# Reshaping a helical minibinder against a DNA-binding protein

The starting design is a 93-residue minibinder that meets its target, a DNA-binding protein, mainly through its second and fourth helices. All structures here are computed, and every binding outcome is judged from those models rather than measured.

Target sequence: MATDDEKATWDRFRETVNMTAGELEKWLATDESRGVGQKRGGDESTGHASGRRIVDILRANRGDLSADDYAHMRKVVGYARRHLAQRPRGNVDETAWRYSLMNWGHDPTKS

Starting binder sequence: SREEARRLAKEILEKLPKVDLTDDEKQYKLIKGAFDLIEEVADQGWYKEALDFVSNMIRLLKAKLSNPEERDFARRVIEAAEEWRETIREEAQ

This is the structural model for those sequences.
Amino acid sequence: MATDDEKATWDRFRETVNMTAGELEKWLATDESRGVGQKRGGDESTGHASGRRIVDILRANRGDLSADDYAHMRKVVGYARRHLAQRPRGNVDETAWRYSLMNWGHDPTKS
Amino acid sequence: SREEARRLAKEILEKLPKVDLTDDEKQYKLIKGAFDLIEEVADQGWYKEALDFVSNMIRLLKAKLSNPEERDFARRVIEAAEEWRETIREEAQ
């Protein structure tokens, strides 16, 4: 049974991630998704790698989620919170801002 | 490396007072760069450096609150950074 802290983390994560596992997986296959973000010691950006992990978390049974999975969920919530704060003034539809957030499972253009 | 992270942080902090927060491309690049670096530093367990960097970022962004055109943006970013700083402080204990 999940602890109260784990339940709270899951709730915030699910409020933050507004893309389905399928939507996110399809997005991660695009050139736009691969073209944004900071790359660190490899070809894949940190955000793109996070997206793949988010897909795995969304598809997992809740009881099989590890402490590392919950730590990643907290990172996702924090990333989205901080990066939503820097929303550009202009049209966002084709911005690195939106694309980076989408790699983390959040499409800021969804209502 | 730890030294490289300190150098990059110093570069970002030198640019931050000069950036026009109404310039979408320049503000996004600089602010995202700052947040990404803080996250990397905190992930390595270098909490003193992460806390110093985020604190200096907040201080410099507060100077922008006097400019009406930058104020709302600066306020949003400051609030997010302040929340994150508290999380990092808790992790450092």

The binder's Gln27, Tyr28, Ile31, Lys32, Phe35 and Phe73 surround Gln86, on a target helix. Nearby, the binder's Ala80 and Trp84 lie against the target's Arg82. At one edge, the binder's Thr22 and Asp24 meet the target loop around Arg89; elsewhere, its acidic side chains pair with the target's Arg40, Lys75, Arg81 and Arg82.

Every substitution is in the binder, and each variant is compared with its parent, the best design up to that point.

## Lysine 32 to isoleucine

The lysine 32 to isoleucine variant is predicted to perform far worse than the parent. On helix 2, Lys32 rests against the target's His83 while its backbone hydrogen-bonds to Gln86. Isoleucine keeps only the His83 contact, and the binder's Asp24 and Gln27 also lose hydrogen bonds to the target backbone. A stiff, branched side chain may fit poorly where flexible lysine can bend away.

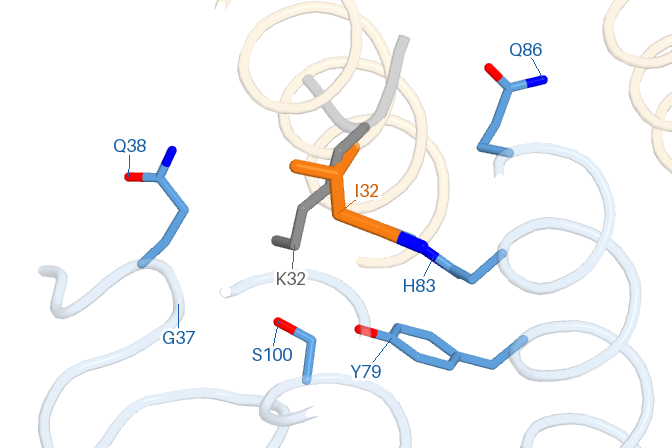
Lysine 32 to isoleucine near the target's His83 and Gln86, with the old side chain gray, the new one orange and target residues blue. Each close-up shows one of several predicted models, with close polar atoms joined by dashes; the text follows the consensus of the predictions, so the two can differ.

## Aspartate 24 to glutamate and tyrosine 28 to phenylalanine

Carrying aspartate 24 to glutamate and tyrosine 28 to phenylalanine, the binder is expected to bind less well. Asp24 hydrogen-bonds to the target backbone at Arg89 and Gly90; the longer glutamate keeps only the Arg89 bond. Phe28 stays against the target's Ala96 and Trp97 but leaves Gln86 and, lacking a hydroxyl, cannot bond to Ala96 or Ser100. This pair alone cannot tell us which substitution is responsible.

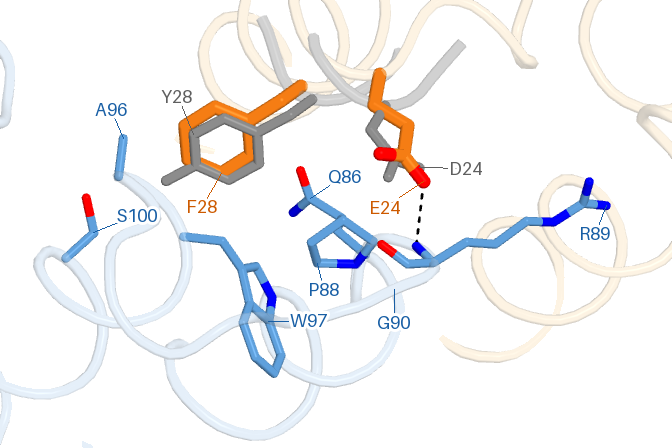
Aspartate 24 to glutamate and tyrosine 28 to phenylalanine, with the target's Arg89, Gly90, Ala96 and Trp97.

## Isoleucine 31 to histidine and lysine 32 to tyrosine

Together, isoleucine 31 to histidine and lysine 32 to tyrosine likely disfavor complex formation strongly. His31 only grazes the target's Gln86, which isoleucine lies firmly against. Tyr32 spreads from His83 onto the target's Gly37, Gln38 and Tyr79, but the backbone bond to Gln86 disappears. Either change could unsettle the fit around Gln86, and the wider contact does not appear to compensate.

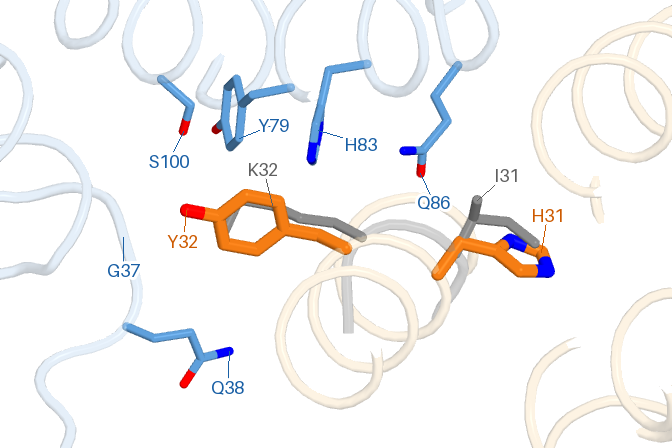
Isoleucine 31 to histidine and lysine 32 to tyrosine, with the target's Gln38, Tyr79, His83 and Gln86.

## Tryptophan 84 to aspartate

In the model, tryptophan 84 to aspartate makes for a worse binder. On helix 4, the tryptophan lies against the target's Arg82. Aspartate still touches that residue and forms salt bridges with it and Arg81. Exposed charges must compete with water, however, and an aromatic face against arginine is probably worth more here.

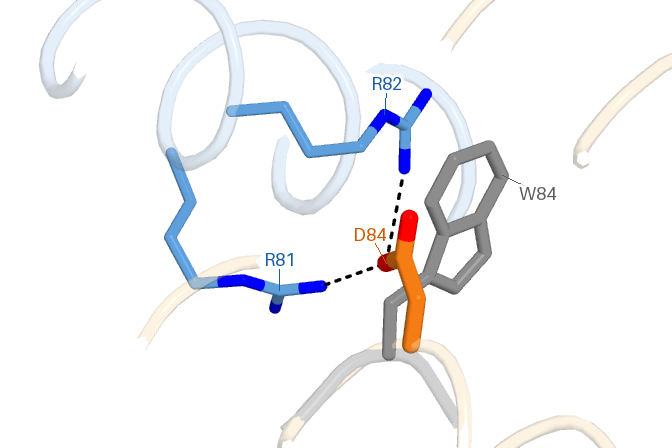
Tryptophan 84 to aspartate beside the target's Arg81 and Arg82.

## Tyrosine 28 to phenylalanine

Were the binder to take on tyrosine 28 to phenylalanine alone, the predicted result would be essentially unchanged binding. The ring still contacts the target's Gln86, Ala96 and Trp97, while the hydrogen bonds to Ala96 and Ser100 vanish. The hydroxyl therefore seems dispensable, which points to Glu24, alone or in combination, as the source of the earlier loss.

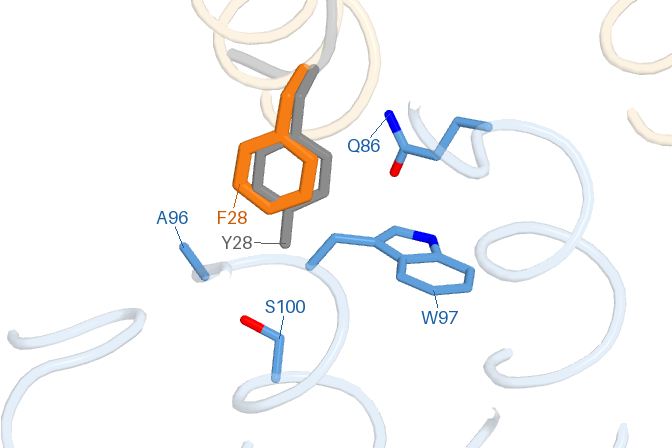
Tyrosine 28 to phenylalanine among the target's Gln86, Ala96, Trp97 and Ser100.

## Threonine 22 to aspartate and aspartate 43 to glutamine

When threonine 22 to aspartate and aspartate 43 to glutamine are modeled, the complex is destabilized. The binder's loop residue 22 largely withdraws from the target's Arg89, and neutral Gln43 gives up the salt bridge to Lys75. The binder's Asp24 gains a salt bridge with Arg89, but several hydrogen bonds to the target backbone go. Either substitution could account for the loss.

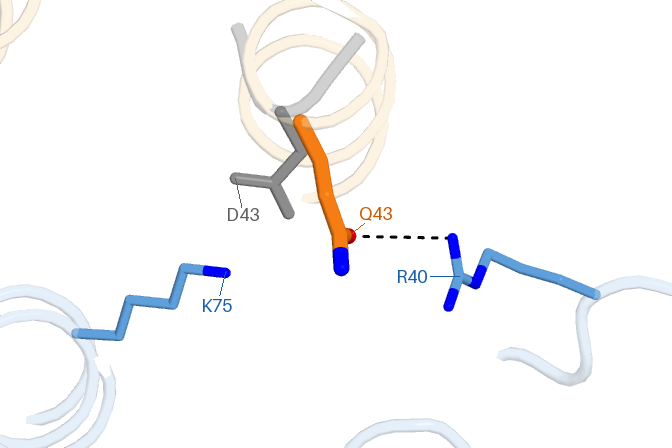
Aspartate 43 to glutamine, with the target's Arg40 and Lys75.

## Glutamate 39 to glutamine and glutamate 40 to aspartate

The variant with glutamate 39 to glutamine and glutamate 40 to aspartate is predicted to outperform the parent. Gln39 stays against the target's Lys75 and replaces a salt bridge to Arg82 with a hydrogen bond. Asp40 preserves the glutamate's contacts with the target's Gln38 and Arg40. The binder's Tyr28 also gains packing and a hydrogen bond with the target's His83, suggesting a small resettling of helix 2. Both substitutions carry forward.

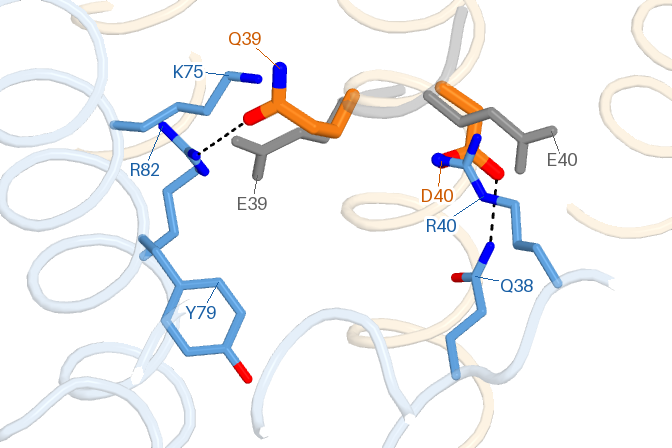
Glutamate 39 to glutamine and glutamate 40 to aspartate, with the target's Gln38, Arg40, Lys75 and Arg82.

## Aspartate 40 to glutamate

With aspartate 40 returned to glutamate, the binder is expected to bind much like the parent, although Glu40 now holds neither Gln38 nor Arg40 of the target steadily. Those contacts seem to matter little, leaving Gln39 as the likelier source of the preceding gain. The parent keeps Asp40.

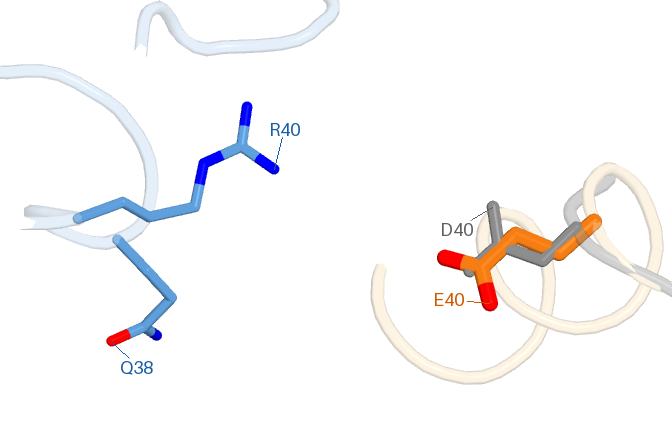
Aspartate 40 to glutamate near the target's Gln38 and Arg40.

## Alanine 80 to serine

Alanine 80 to serine likely disfavors complex formation by a wide margin. Both side chains sit against the target's Arg82, but with serine the binder's Tyr28 loses its bond to the target's Ala96, and Asp40 loosens. The local contacts do not explain so large an effect; perhaps a hydroxyl is costly in this close fit, or serine weakens helix 4.

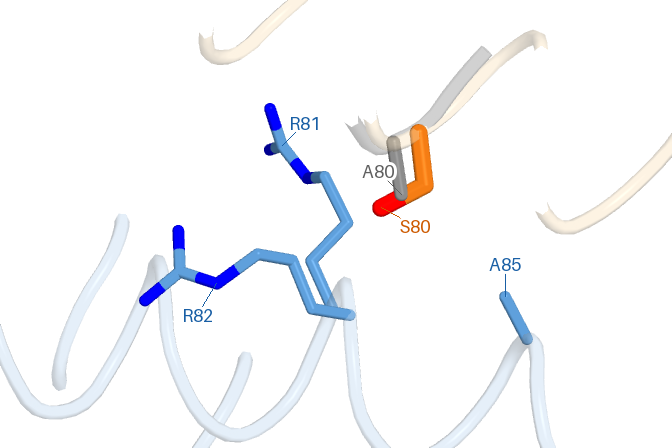
Alanine 80 to serine, with the target's Arg81, Arg82 and Ala85.

## Aspartate 24 to leucine

Aspartate 24 to leucine makes for a weaker predicted binder. Leucine touches the target's Pro88 but cannot accept hydrogen bonds from the backbone of Arg89 and Gly90. The binder's Thr22 and Gln27 also lose their hold on the target's Arg89 and Gln86, respectively, so the short carboxylate appears to anchor this whole edge.

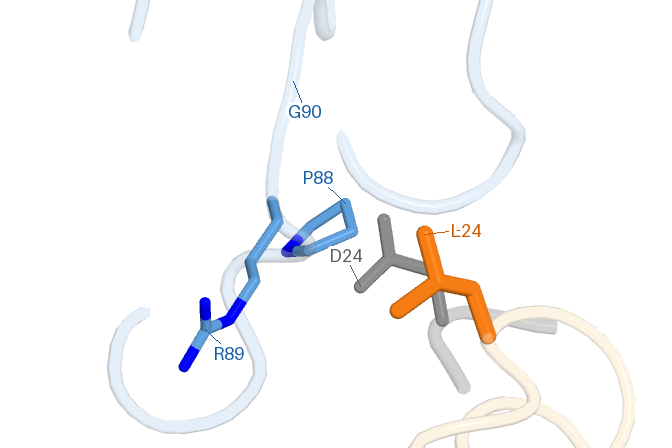
Aspartate 24 to leucine at the target's Pro88, Arg89 and Gly90.

## Glutamate 83 to aspartate

Were the binder to adopt glutamate 83 to aspartate, we would expect little change in binding. The shorter side chain on helix 4 loses the salt bridge to the target's Arg81, an ion pair that apparently contributes little. Glu83 stays.

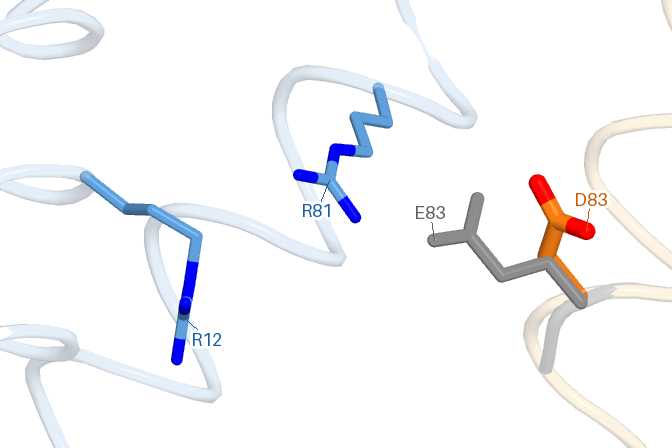
Glutamate 83 to aspartate, with the target's Arg12 and Arg81.

## Tryptophan 84 to phenylalanine

Modeling tryptophan 84 to phenylalanine stabilizes the complex. Either ring lies against the target's Arg82, and the binder's Asp40 actually loses some contact with the target's Gln38 and Arg40. No new contact explains the gain, though the smaller ring may sit more comfortably while preserving the aromatic face that aspartate lacks. Phe84 joins the parent.

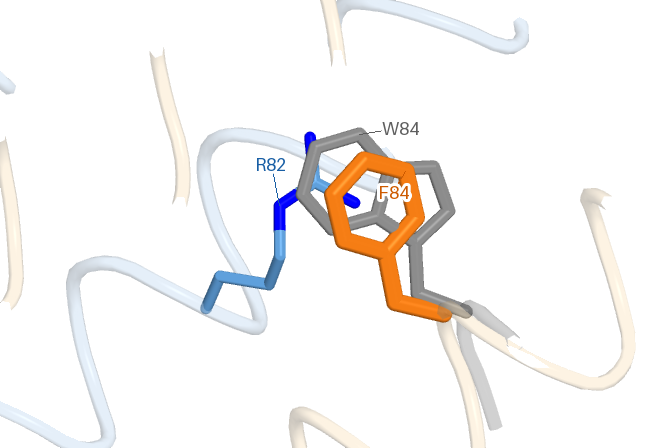
Tryptophan 84 to phenylalanine beside the target's Arg82.

## Alanine 42 to glycine

The alanine 42 to glycine variant is predicted to perform on par with the parent. Neither residue has a lasting contact with the target, and any extra flexibility in helix 2 seems tolerated. Ala42 is retained.

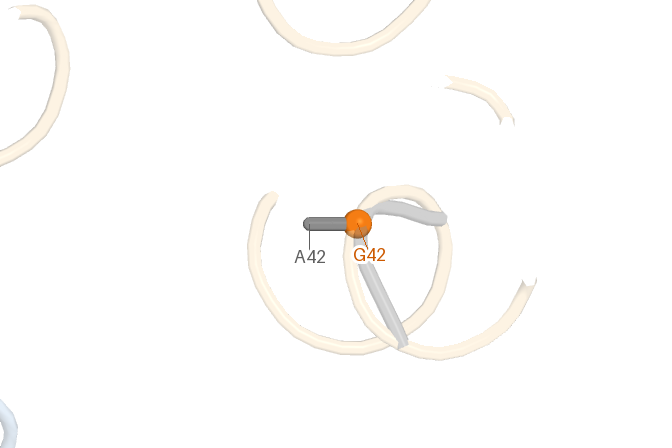
Alanine 42 to glycine, with no target residue near enough to draw.

## Lysine 32 to alanine

Carrying lysine 32 to alanine, the binder is expected to bind better than the parent. Alanine keeps the backbone bond to the target's Gln86 and gives up contact with His83, which now hydrogen-bonds to the binder's Asp36. The binder's Arg76 loses its bond to the target's Arg87. Trimming the side chain plausibly relieves crowding and lets Asp36 reach the histidine. Ala32 carries forward.

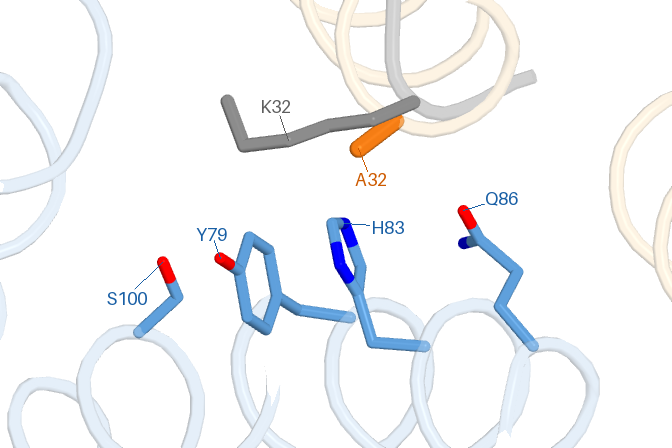
Lysine 32 to alanine near the target's Tyr79, His83 and Gln86.

## Leucine 37 to glycine

Leucine 37 to glycine likely leaves complex formation unaffected. This helix 2 position only brushes the target's Arg40 in either form, so there is little interface to lose. The parent keeps Leu37.

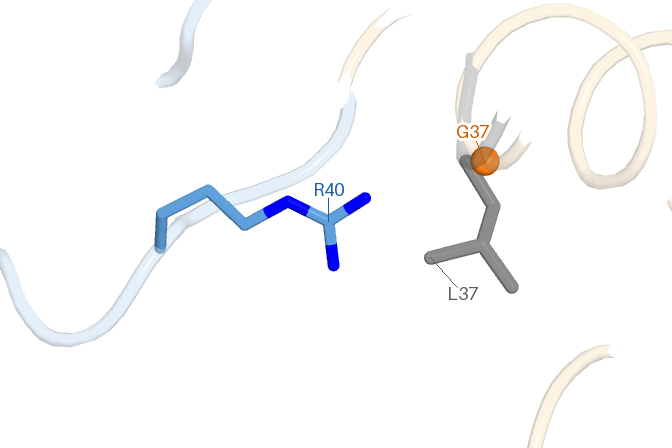
Leucine 37 to glycine near the target's Arg40.

## Alanine 32 to leucine

Alanine 32 to leucine makes for a worse binder in the prediction. Leucine restores contact with the target's His83 and keeps the backbone bond to Gln86, but the binder's Asp36 loses its bond to His83. Taken with lysine, isoleucine and tyrosine, this suggests that position 32 does best leaving the space open.

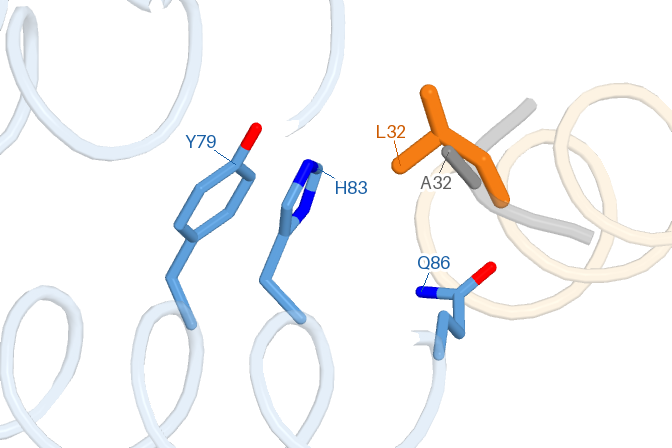
Alanine 32 to leucine, with the target's Tyr79, His83 and Gln86.

## Phenylalanine 84 to aspartate

With phenylalanine 84 to aspartate, the expected result is a loss of binding. Salt bridges to the target's Arg81 and Arg82 form again, but Arg82 loses its hydrogen bond to the binder's Gln39 and its contact with Ala80. Aspartate has now trailed both aromatic residues, supporting the idea that this site prefers a ring to a charge.

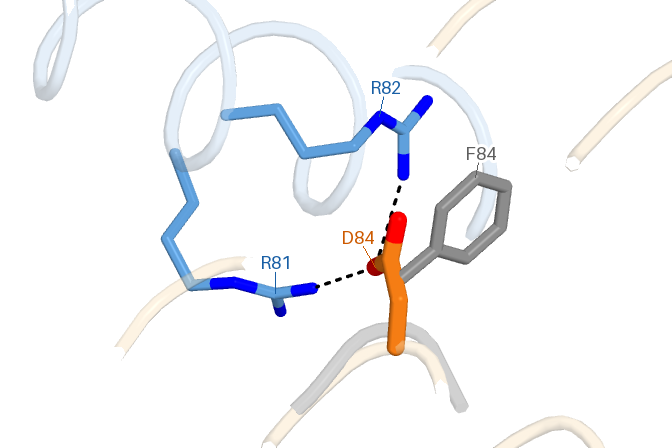
Phenylalanine 84 to aspartate beside the target's Arg81 and Arg82.

## Tyrosine 28 to tryptophan and valine 77 to leucine

When tyrosine 28 to tryptophan and valine 77 to leucine are modeled, the complex is strongly destabilized. Trp28 retains the target's Gln86, Ala96 and Trp97 but loses His83 and the bond to Ser100. Leu77, like valine, meets the target's Ala85. Since the Tyr28 hydroxyl seemed dispensable earlier, added bulk is a plausible cause, though it could act at either position.

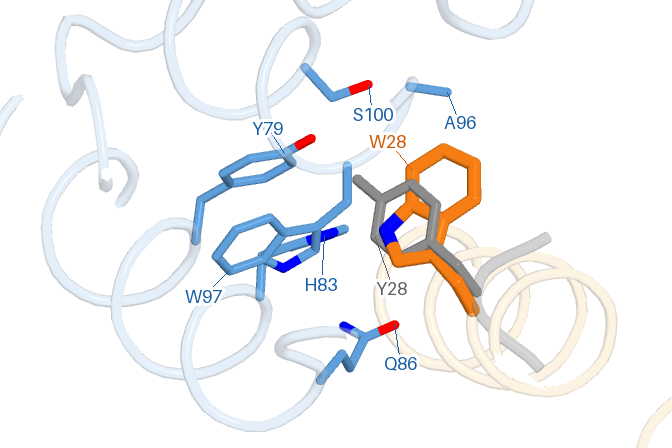
Tyrosine 28 to tryptophan among the target's His83, Gln86, Ala96, Trp97 and Ser100.

## Aspartate 24 to leucine

Tested on the current parent, the aspartate 24 to leucine variant is again predicted to perform worse. Leucine keeps only the target's Pro88, the bonds to Arg89 and Gly90 are lost, and the binder's Thr22 and Gln27 let go as before. Improvements elsewhere do not seem to make this anchor expendable.

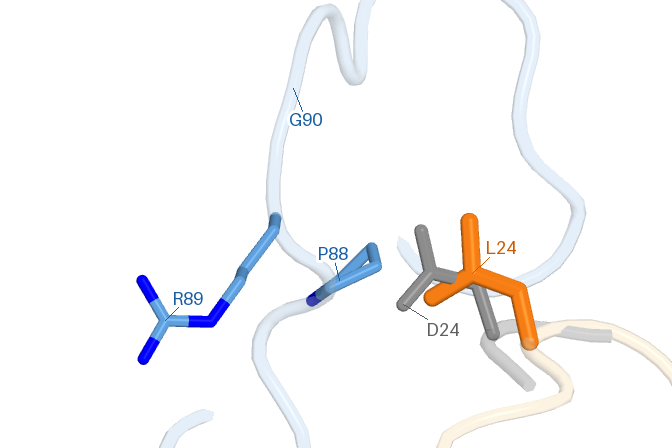
Aspartate 24 to leucine against the target's Pro88, Arg89 and Gly90.

## What the target favors

The best design combines lysine 32 to alanine, glutamate 39 to glutamine, glutamate 40 to aspartate and tryptophan 84 to phenylalanine. It is predicted to bind far better than the start, with a confidently modeled interface.

Final binder sequence: SREEARRLAKEILEKLPKVDLTDDEKQYKLIAGAFDLIQDVADQGWYKEALDFVSNMIRLLKAKLSNPEERDFARRVIEAAEEFRETIREEAQ

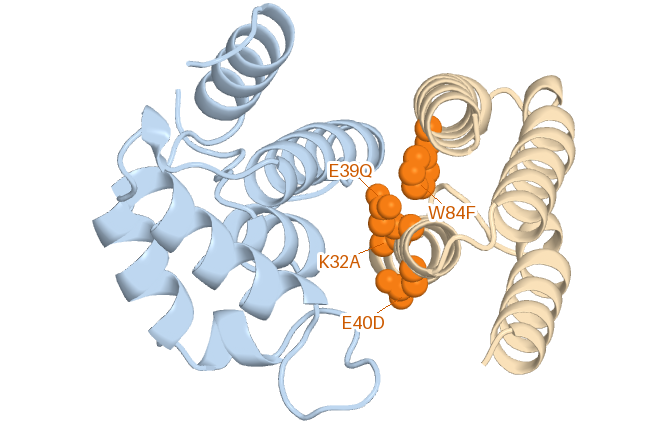
The final complex, with the target pale blue, the binder pale orange and side chains that differ from the start as orange spheres.

The predictions favor a close fit around the target's Gln86, provided by the binder's Gln27, Tyr28, Ile31, Phe35 and Phe73. Binder position 28 accepts tyrosine or phenylalanine, and position 24 prefers aspartate to hold the backbone of the target's Arg89 and Gly90. A small alanine at 32 appears to leave room for Asp36 to reach the target's His83. Around the target's Arg82, the models favor neutral binder residues: glutamine at 39, alanine at 80 and phenylalanine at 84.

They disfavor bulk at binder position 32, serine at 80, leucine at 24 and aspartate at 84, and caution against enlarging 28 and 77 together. Positions 37, 40, 42 and 83 tolerate the substitutions tried. Although this target surface is rich in arginine, its predicted preference is for well-fitted side chains and backbone hydrogen bonds over additional salt bridges.